Scientist: The target is a DUF2299 domain-containing protein from Sulfolobaceae: MDSDIVDLFKELGMKVEKGKGEGLYFHVTVSPPVGNAPAVSIIRPNANSKYYIVTMLIELDISRVTSEKIKRVLIELAKMNVEAFMNPPDKPNLIQIAKLLYSEGLTKNEVINAVTLVKNAGFLAYNLIYD

The starting design is a 94-residue minibinder: GPKREAKLKIKGKDIDGEVLAANKFEESGHTLYKLLITSDDTIYHIPFYEELKDAVVFIQDGDKITIYEFSEVKADIKRDGEDVSVTMEITKEN

Where do they meet?

Colleague: The binder's strands lie across target strands bearing Y51, E83, F85, L100 and Y102, beside a target helix carrying L74 and A78. All structures and binding effects here are computational predictions, with no measurements behind them.

Scientist: The first candidate is H30Y/K34N. Binder H30 has no steady contact. K34 hydrogen-bonds to target N81 and forms a salt bridge with target E83, but lies near the target's positive K99.

Colleague: The pair is predicted to boost binding and becomes the running best. Y30 rests on target Y102, while N34 hydrogen-bonds to target N81 and E83. A neutral amide may preserve polar contacts without repelling K99, though either replacement could be responsible.

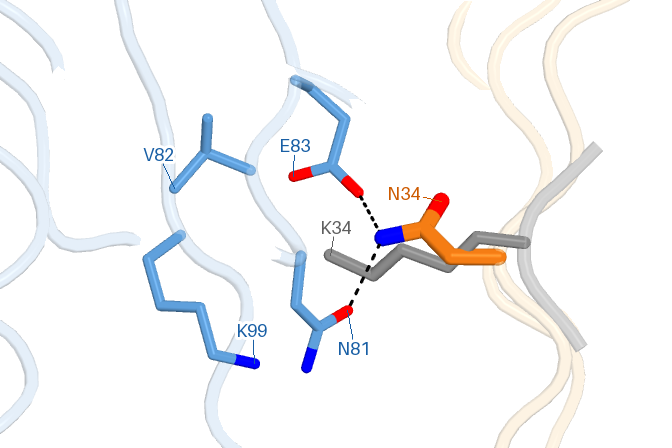
K34N near target N81, E83 and K99, with the old side chain gray, the new one orange and target residues blue. Dashes in these pictures mark polar contacts in a single prediction; some don't hold up in repeat predictions, and the text doesn't count them.

Scientist: What about E27Q/L52I? Binder E27 makes a salt bridge with target K99, and L52 leans on target Y102.

Colleague: Predicted binding diminishes sharply. I52 still reaches Y102, but Q27 only grazes target L101 and E110. Losing the charge pair is a plausible cause, although isoleucine's different branching could also matter.

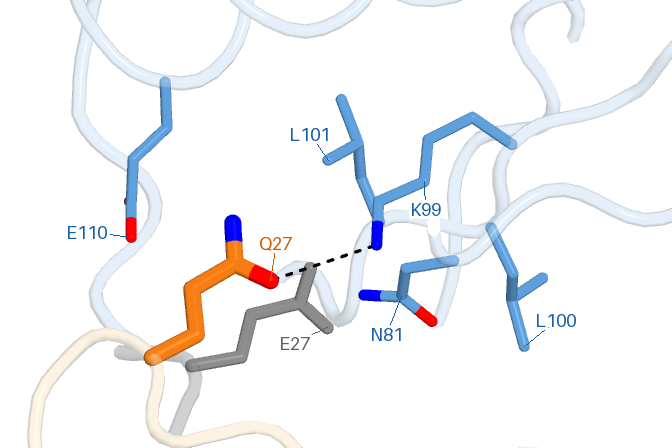
E27Q with target N81, K99, L101 and E110.

Scientist: Next is L32F/L36Y/H45Y/D54N. Binder L32 brushes target N81, and L36 sits against target L74. H45 lies on target E83, A84 and F85, bonding to A84's backbone, while D54 pairs with target K50.

Colleague: This set is predicted to diminish binding greatly, and no reliable bound arrangement emerges. Three larger aromatics might crowd the interface, but that is conjecture.

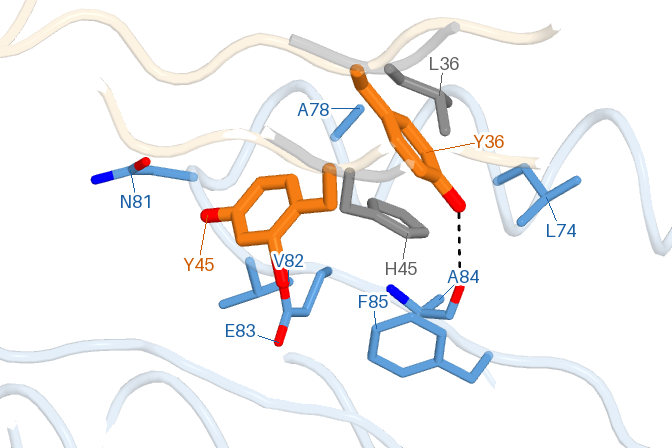
H45Y and L36Y near target L74, E83, A84 and F85.

Scientist: And D54T alone, at the strand position that forms the salt bridge with target K50?

Colleague: It is predicted to boost binding, so it joins the running best. T54 packs against target Y102, and binder Y30 switches from that ring to a hydrogen bond with target E104. Binder F58 and I67 gain contact with target L100 and Y51, respectively. Threonine suits strands, and the improved packing may outweigh the lost charge pair.

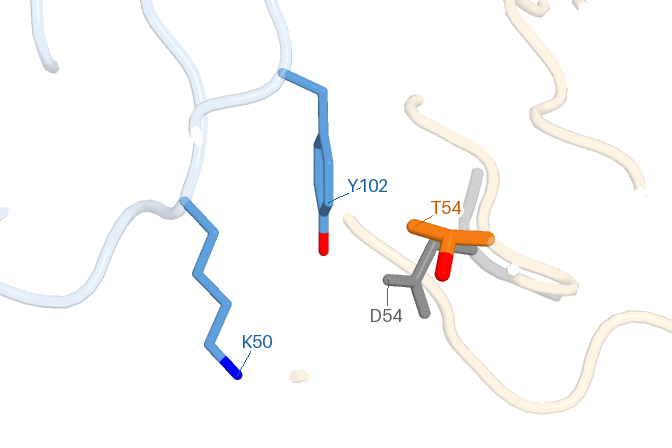
D54T beside target K50 and Y102.

Scientist: How does Y30L/N34V/F58V/D63A fare? Binder Y30 bonds to target E104, and N34 to target N81 and E83. F58 covers target I53, E83, F85 and L100, while D63 skims the target's N87 loop.

Colleague: Binding is predicted to diminish steeply, with the binder's placement left uncertain. Removing hydrogen-bonding groups and shrinking a central aromatic could each be costly.

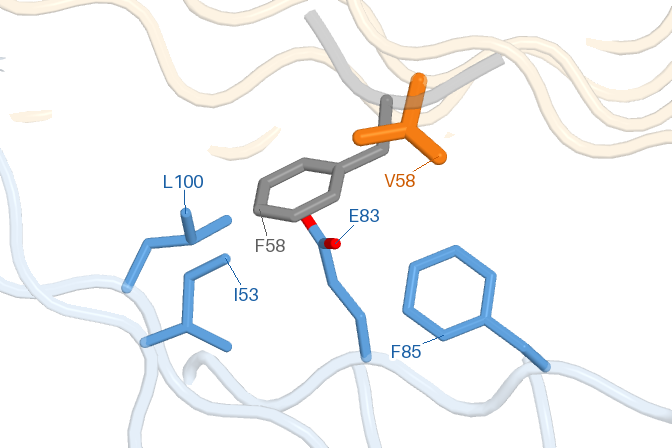
F58V among target I53, E83, F85 and L100.

Scientist: Consider T54E/I67V. Binder T54 touches target Y102, and I67 touches target Y51.

Colleague: Together they are predicted to diminish binding. E54 restores a salt bridge to target K50, but the shorter V67 hardly reaches Y51, and binder F58 loses target L100. Again packing seems worth more than that charge pair, though the two effects are entangled.

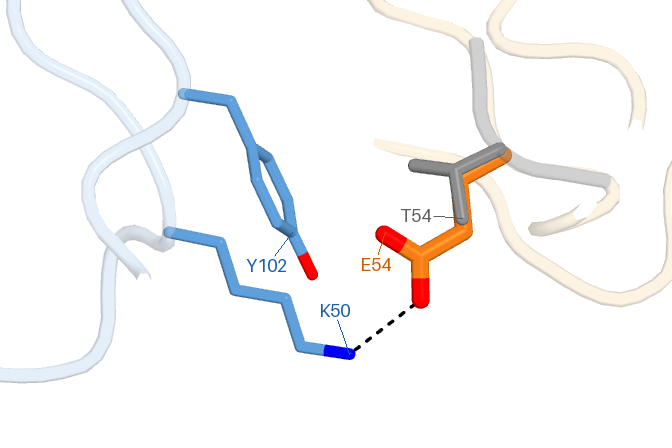
T54E with target K50 and Y102.

Scientist: What does H45Q do? The binder's histidine rests on target E83, A84 and F85 and bonds to A84's backbone.

Colleague: It diminishes predicted binding. Q45 retains the backbone bond and contact with E83 and F85, yet binder Y30 and N34 lose their bonds to target E104 and E83, respectively. A flat ring may seat this region better than a flexible amide.

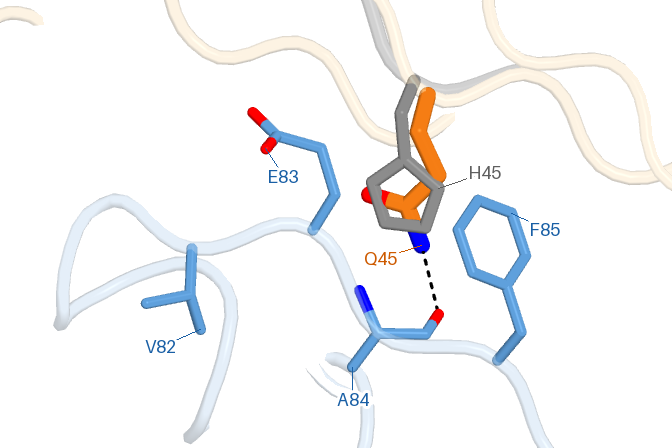
H45Q against target E83, A84 and F85.

Scientist: Take F25L/E27Q/T54V/E69Y. Binder F25 lies on target N81, E27 engages target N81 and K99, and T54 meets target Y102. E69 packs against target K50 and Y51, bonding to K50's backbone and to Y102.

Colleague: The combination is predicted to diminish binding severely, and yields no trustworthy complex. E27's charge is removed again, but the other replacements prevent singling it out.

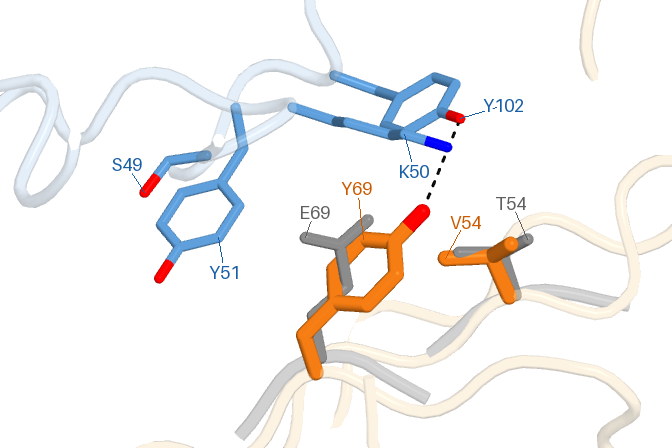
E69Y and T54V near target K50, Y51 and Y102.

Scientist: And E18K/L52P? Binder E18 just reaches target K71, while L52 sits in a loop against target Y102.

Colleague: Expect these to diminish binding substantially. Neither new residue holds a steady contact. Proline may reshape the loop away from Y102, and lysine may be repelled by K71.

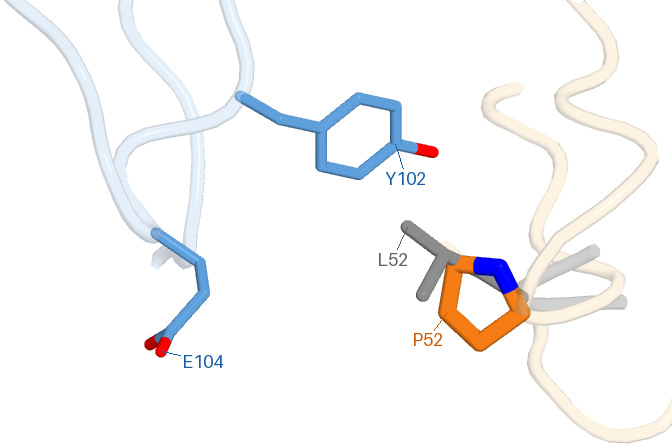
L52P near target Y102 and E104.

Scientist: Now F25L/Y49Q/L52F/I65L. Binder F25 contacts target N81, Y49 and L52 both contact target Y102, and I65 contacts target F85.

Colleague: They are predicted to diminish binding by a wide margin. L25, Q49 and L65 keep those partners, while F52 moves to target E104. Hydrogen bonds from binder E27, Y30 and N34 disappear, suggesting a shifted fit, but the contacts identify no single cause.

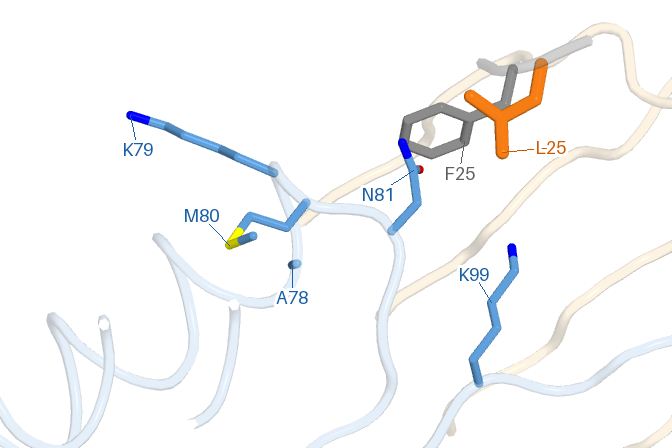
F25L beside target K79, M80 and N81.

Scientist: What happens with F25P/Q60E? Binder F25 packs against target N81, and Q60 lies on target F85 while bonding to target M86's backbone.

Colleague: Predicted binding diminishes drastically, and no dependable binding mode appears. Proline could disrupt the binder's strand, and glutamate cannot donate a hydrogen bond as glutamine can.

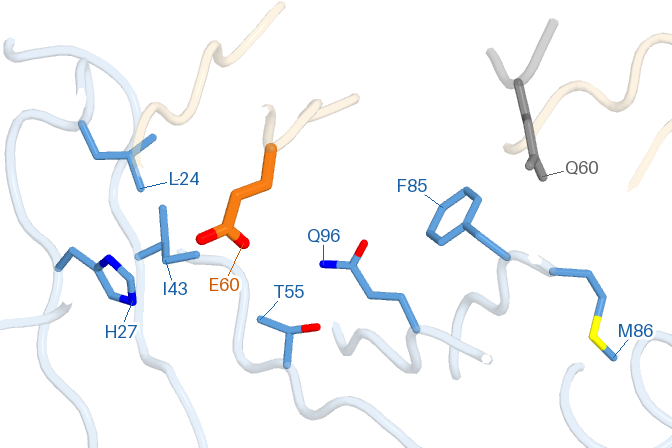
Q60E, overlaid on the earlier design's pose, near target F85, M86 and Q96.

Scientist: How about N34D, where the binder's amide bonds to target N81 and E83?

Colleague: That replacement is predicted to diminish binding. Both bonds vanish, and D34 puts a negative charge beside E83. Since lysine here lies near target K99, a neutral polar group probably suits these mixed charges best.

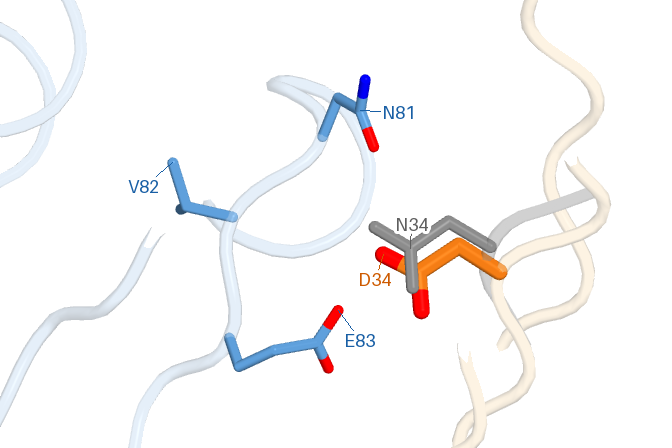
N34D next to target N81 and E83.

Scientist: Then Y30A/V56L/Q60L/E69D? Binder Y30 bonds to target E104, V56 touches target Y51 and L100, and Q60 engages target F85 and M86. E69 contacts target K50, Y51 and Y102.

Colleague: The prediction is for greatly diminished binding, without a credible docked structure. Several hydrogen-bonding side chains are removed or shortened at once, so the cause stays unresolved.

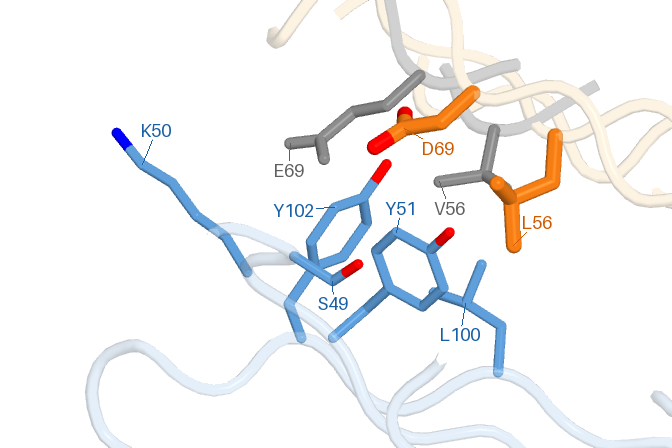
E69D and V56L near target K50, Y51, L100 and Y102.

Scientist: What of D63S? That binder loop residue lightly touches target N87, P88 and P89.

Colleague: Predicted binding is essentially unchanged, and the running best stands. S63 gains a hydrogen bond to N87, but a bond at this edge may merely replace one to water.

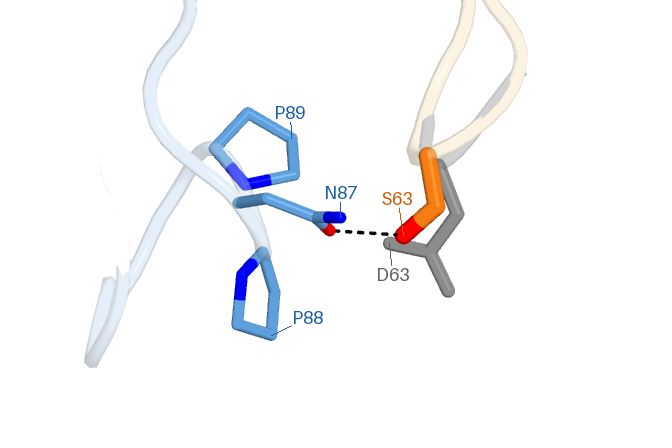
D63S by target N87, P88 and P89.

Scientist: And F25L/E69Q? Binder F25 rests on target N81. E69 lies against target K50 and Y51, bonding to K50's backbone and target Y102.

Colleague: This pair is predicted to diminish binding markedly. L25 still meets N81, and Q69 keeps its contacts except the Y102 bond. Binder E27 loses its bond to N81, and N34 its bond to target E83. Both losses also accompany F25L in the earlier F25L/Y49Q/L52F/I65L, so the ring may support that polar network, though F25L never appears alone.

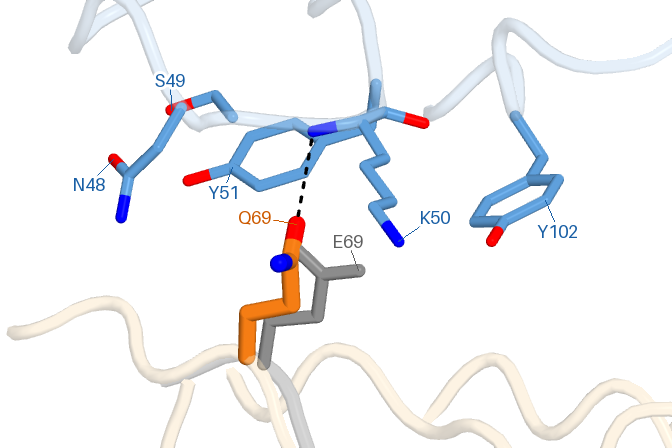
E69Q with target K50, Y51 and Y102.

Scientist: Next comes H45F/P47H/D63S/I90L. Binder H45 contacts target E83, A84 and F85, and P47 touches target L100. D63 grazes the target's N87 loop, and I90 has no steady partner.

Colleague: These are predicted to boost binding, and all enter the running best. F45 gives up the A84 bond but spans target L74, E83 and F85. H47 hydrogen-bonds to E83 while retaining L100, S63 bonds to N87, and L90 makes no steady contact. Since D63S alone changes little, the greasier ring at 45 and the polar ring at 47 are plausible contributors, though neither is isolated.

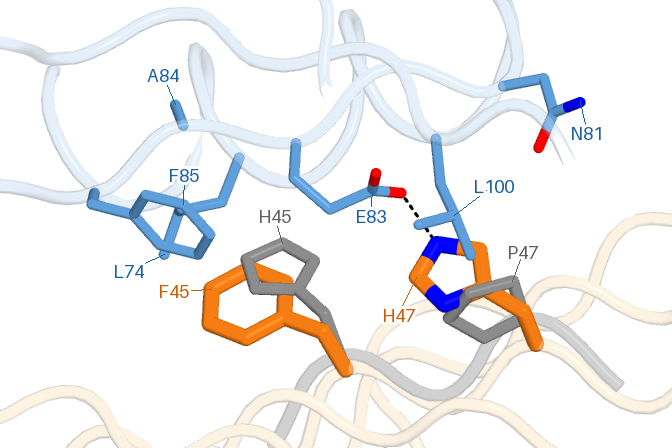
H45F and P47H with target L74, E83, F85 and L100.

Scientist: What about L52F by itself, in the binder loop touching target Y102?

Colleague: It leaves predicted binding about level and is not carried forward. F52 contacts both Y102 and target E104, while binder Y30 bonds to E104's backbone instead of its side chain. The loop apparently accommodates a ring without benefit.

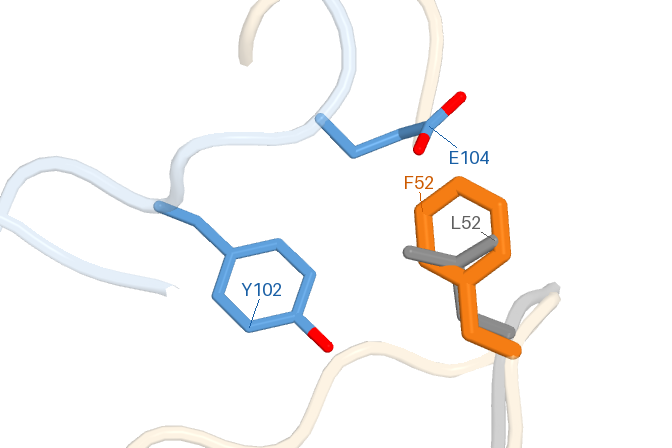
L52F against target Y102 and E104.

Scientist: And L20Y/F58L/I67W/N94D? Binder L20 skims target K71 and I75, and F58 covers target I53, E83, F85 and L100. I67 meets target Y51, and N94 brushes target K50.

Colleague: They are predicted to diminish binding heavily. Y20 packs against K71 and I75, and D94 still only brushes K50. L58 retains just F85, while W67 trades Y51 for I53. Added bulk elsewhere seemingly cannot make up for thinner central packing, though the replacements act together.

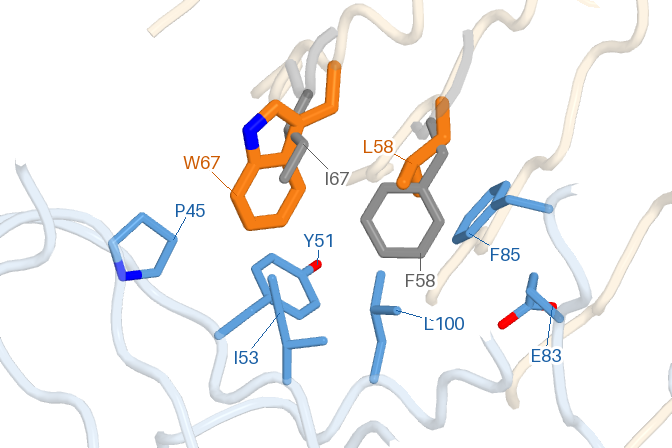
F58L and I67W near target Y51, I53, F85 and L100.

Scientist: Which design is best overall?

Colleague: The one carrying H30Y/K34N/H45F/P47H/D54T/D63S/I90L. It has a confidently modelled interface and is predicted to bind far better than the start.

Its sequence is: GPKREAKLKIKGKDIDGEVLAANKFEESGYTLYNLLITSDDTIYFIHFYEELKTAVVFIQDGSKITIYEFSEVKADIKRDGEDVSVTMELTKEN

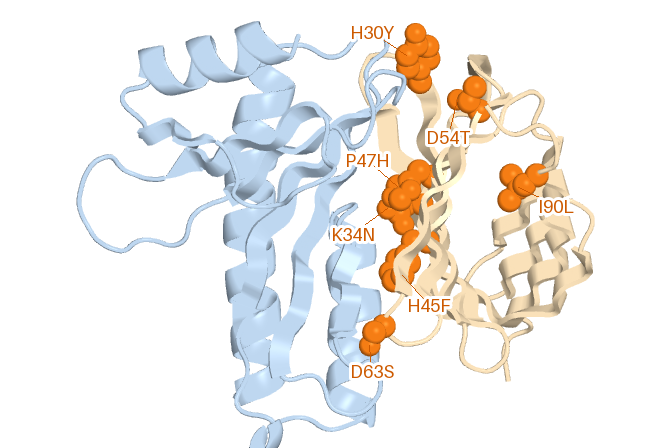
The final complex, with the target pale blue, the binder pale orange and side chains that differ from the start as orange spheres.

Scientist: So what does this target want from a binder?

Colleague: The predictions favor broad packing over target L74, F85, L100, Y51 and Y102, supplied by rings at binder 45 and 58 and hydrophobic side chains at 36, 52, 56, 65 and 67. Around target N81, E83 and K99, they favor a neutral amide at binder 34, histidine at 47, glutamate at 27 and phenylalanine at 25. Tyrosine at binder 30 reaches target E104, and threonine is preferred to aspartate at 54, even though its Y102 contact fades in the final design.

They disfavor a negative charge at binder 34 and a flexible amide at 45. Candidates that shrink 25 or 58, neutralize 27, alter 60 or 69, or put proline at 25 or 52 also fare poorly, though always with accompanying replacements. An extra salt bridge or hydrogen bond at the rim does not by itself promise better predicted binding.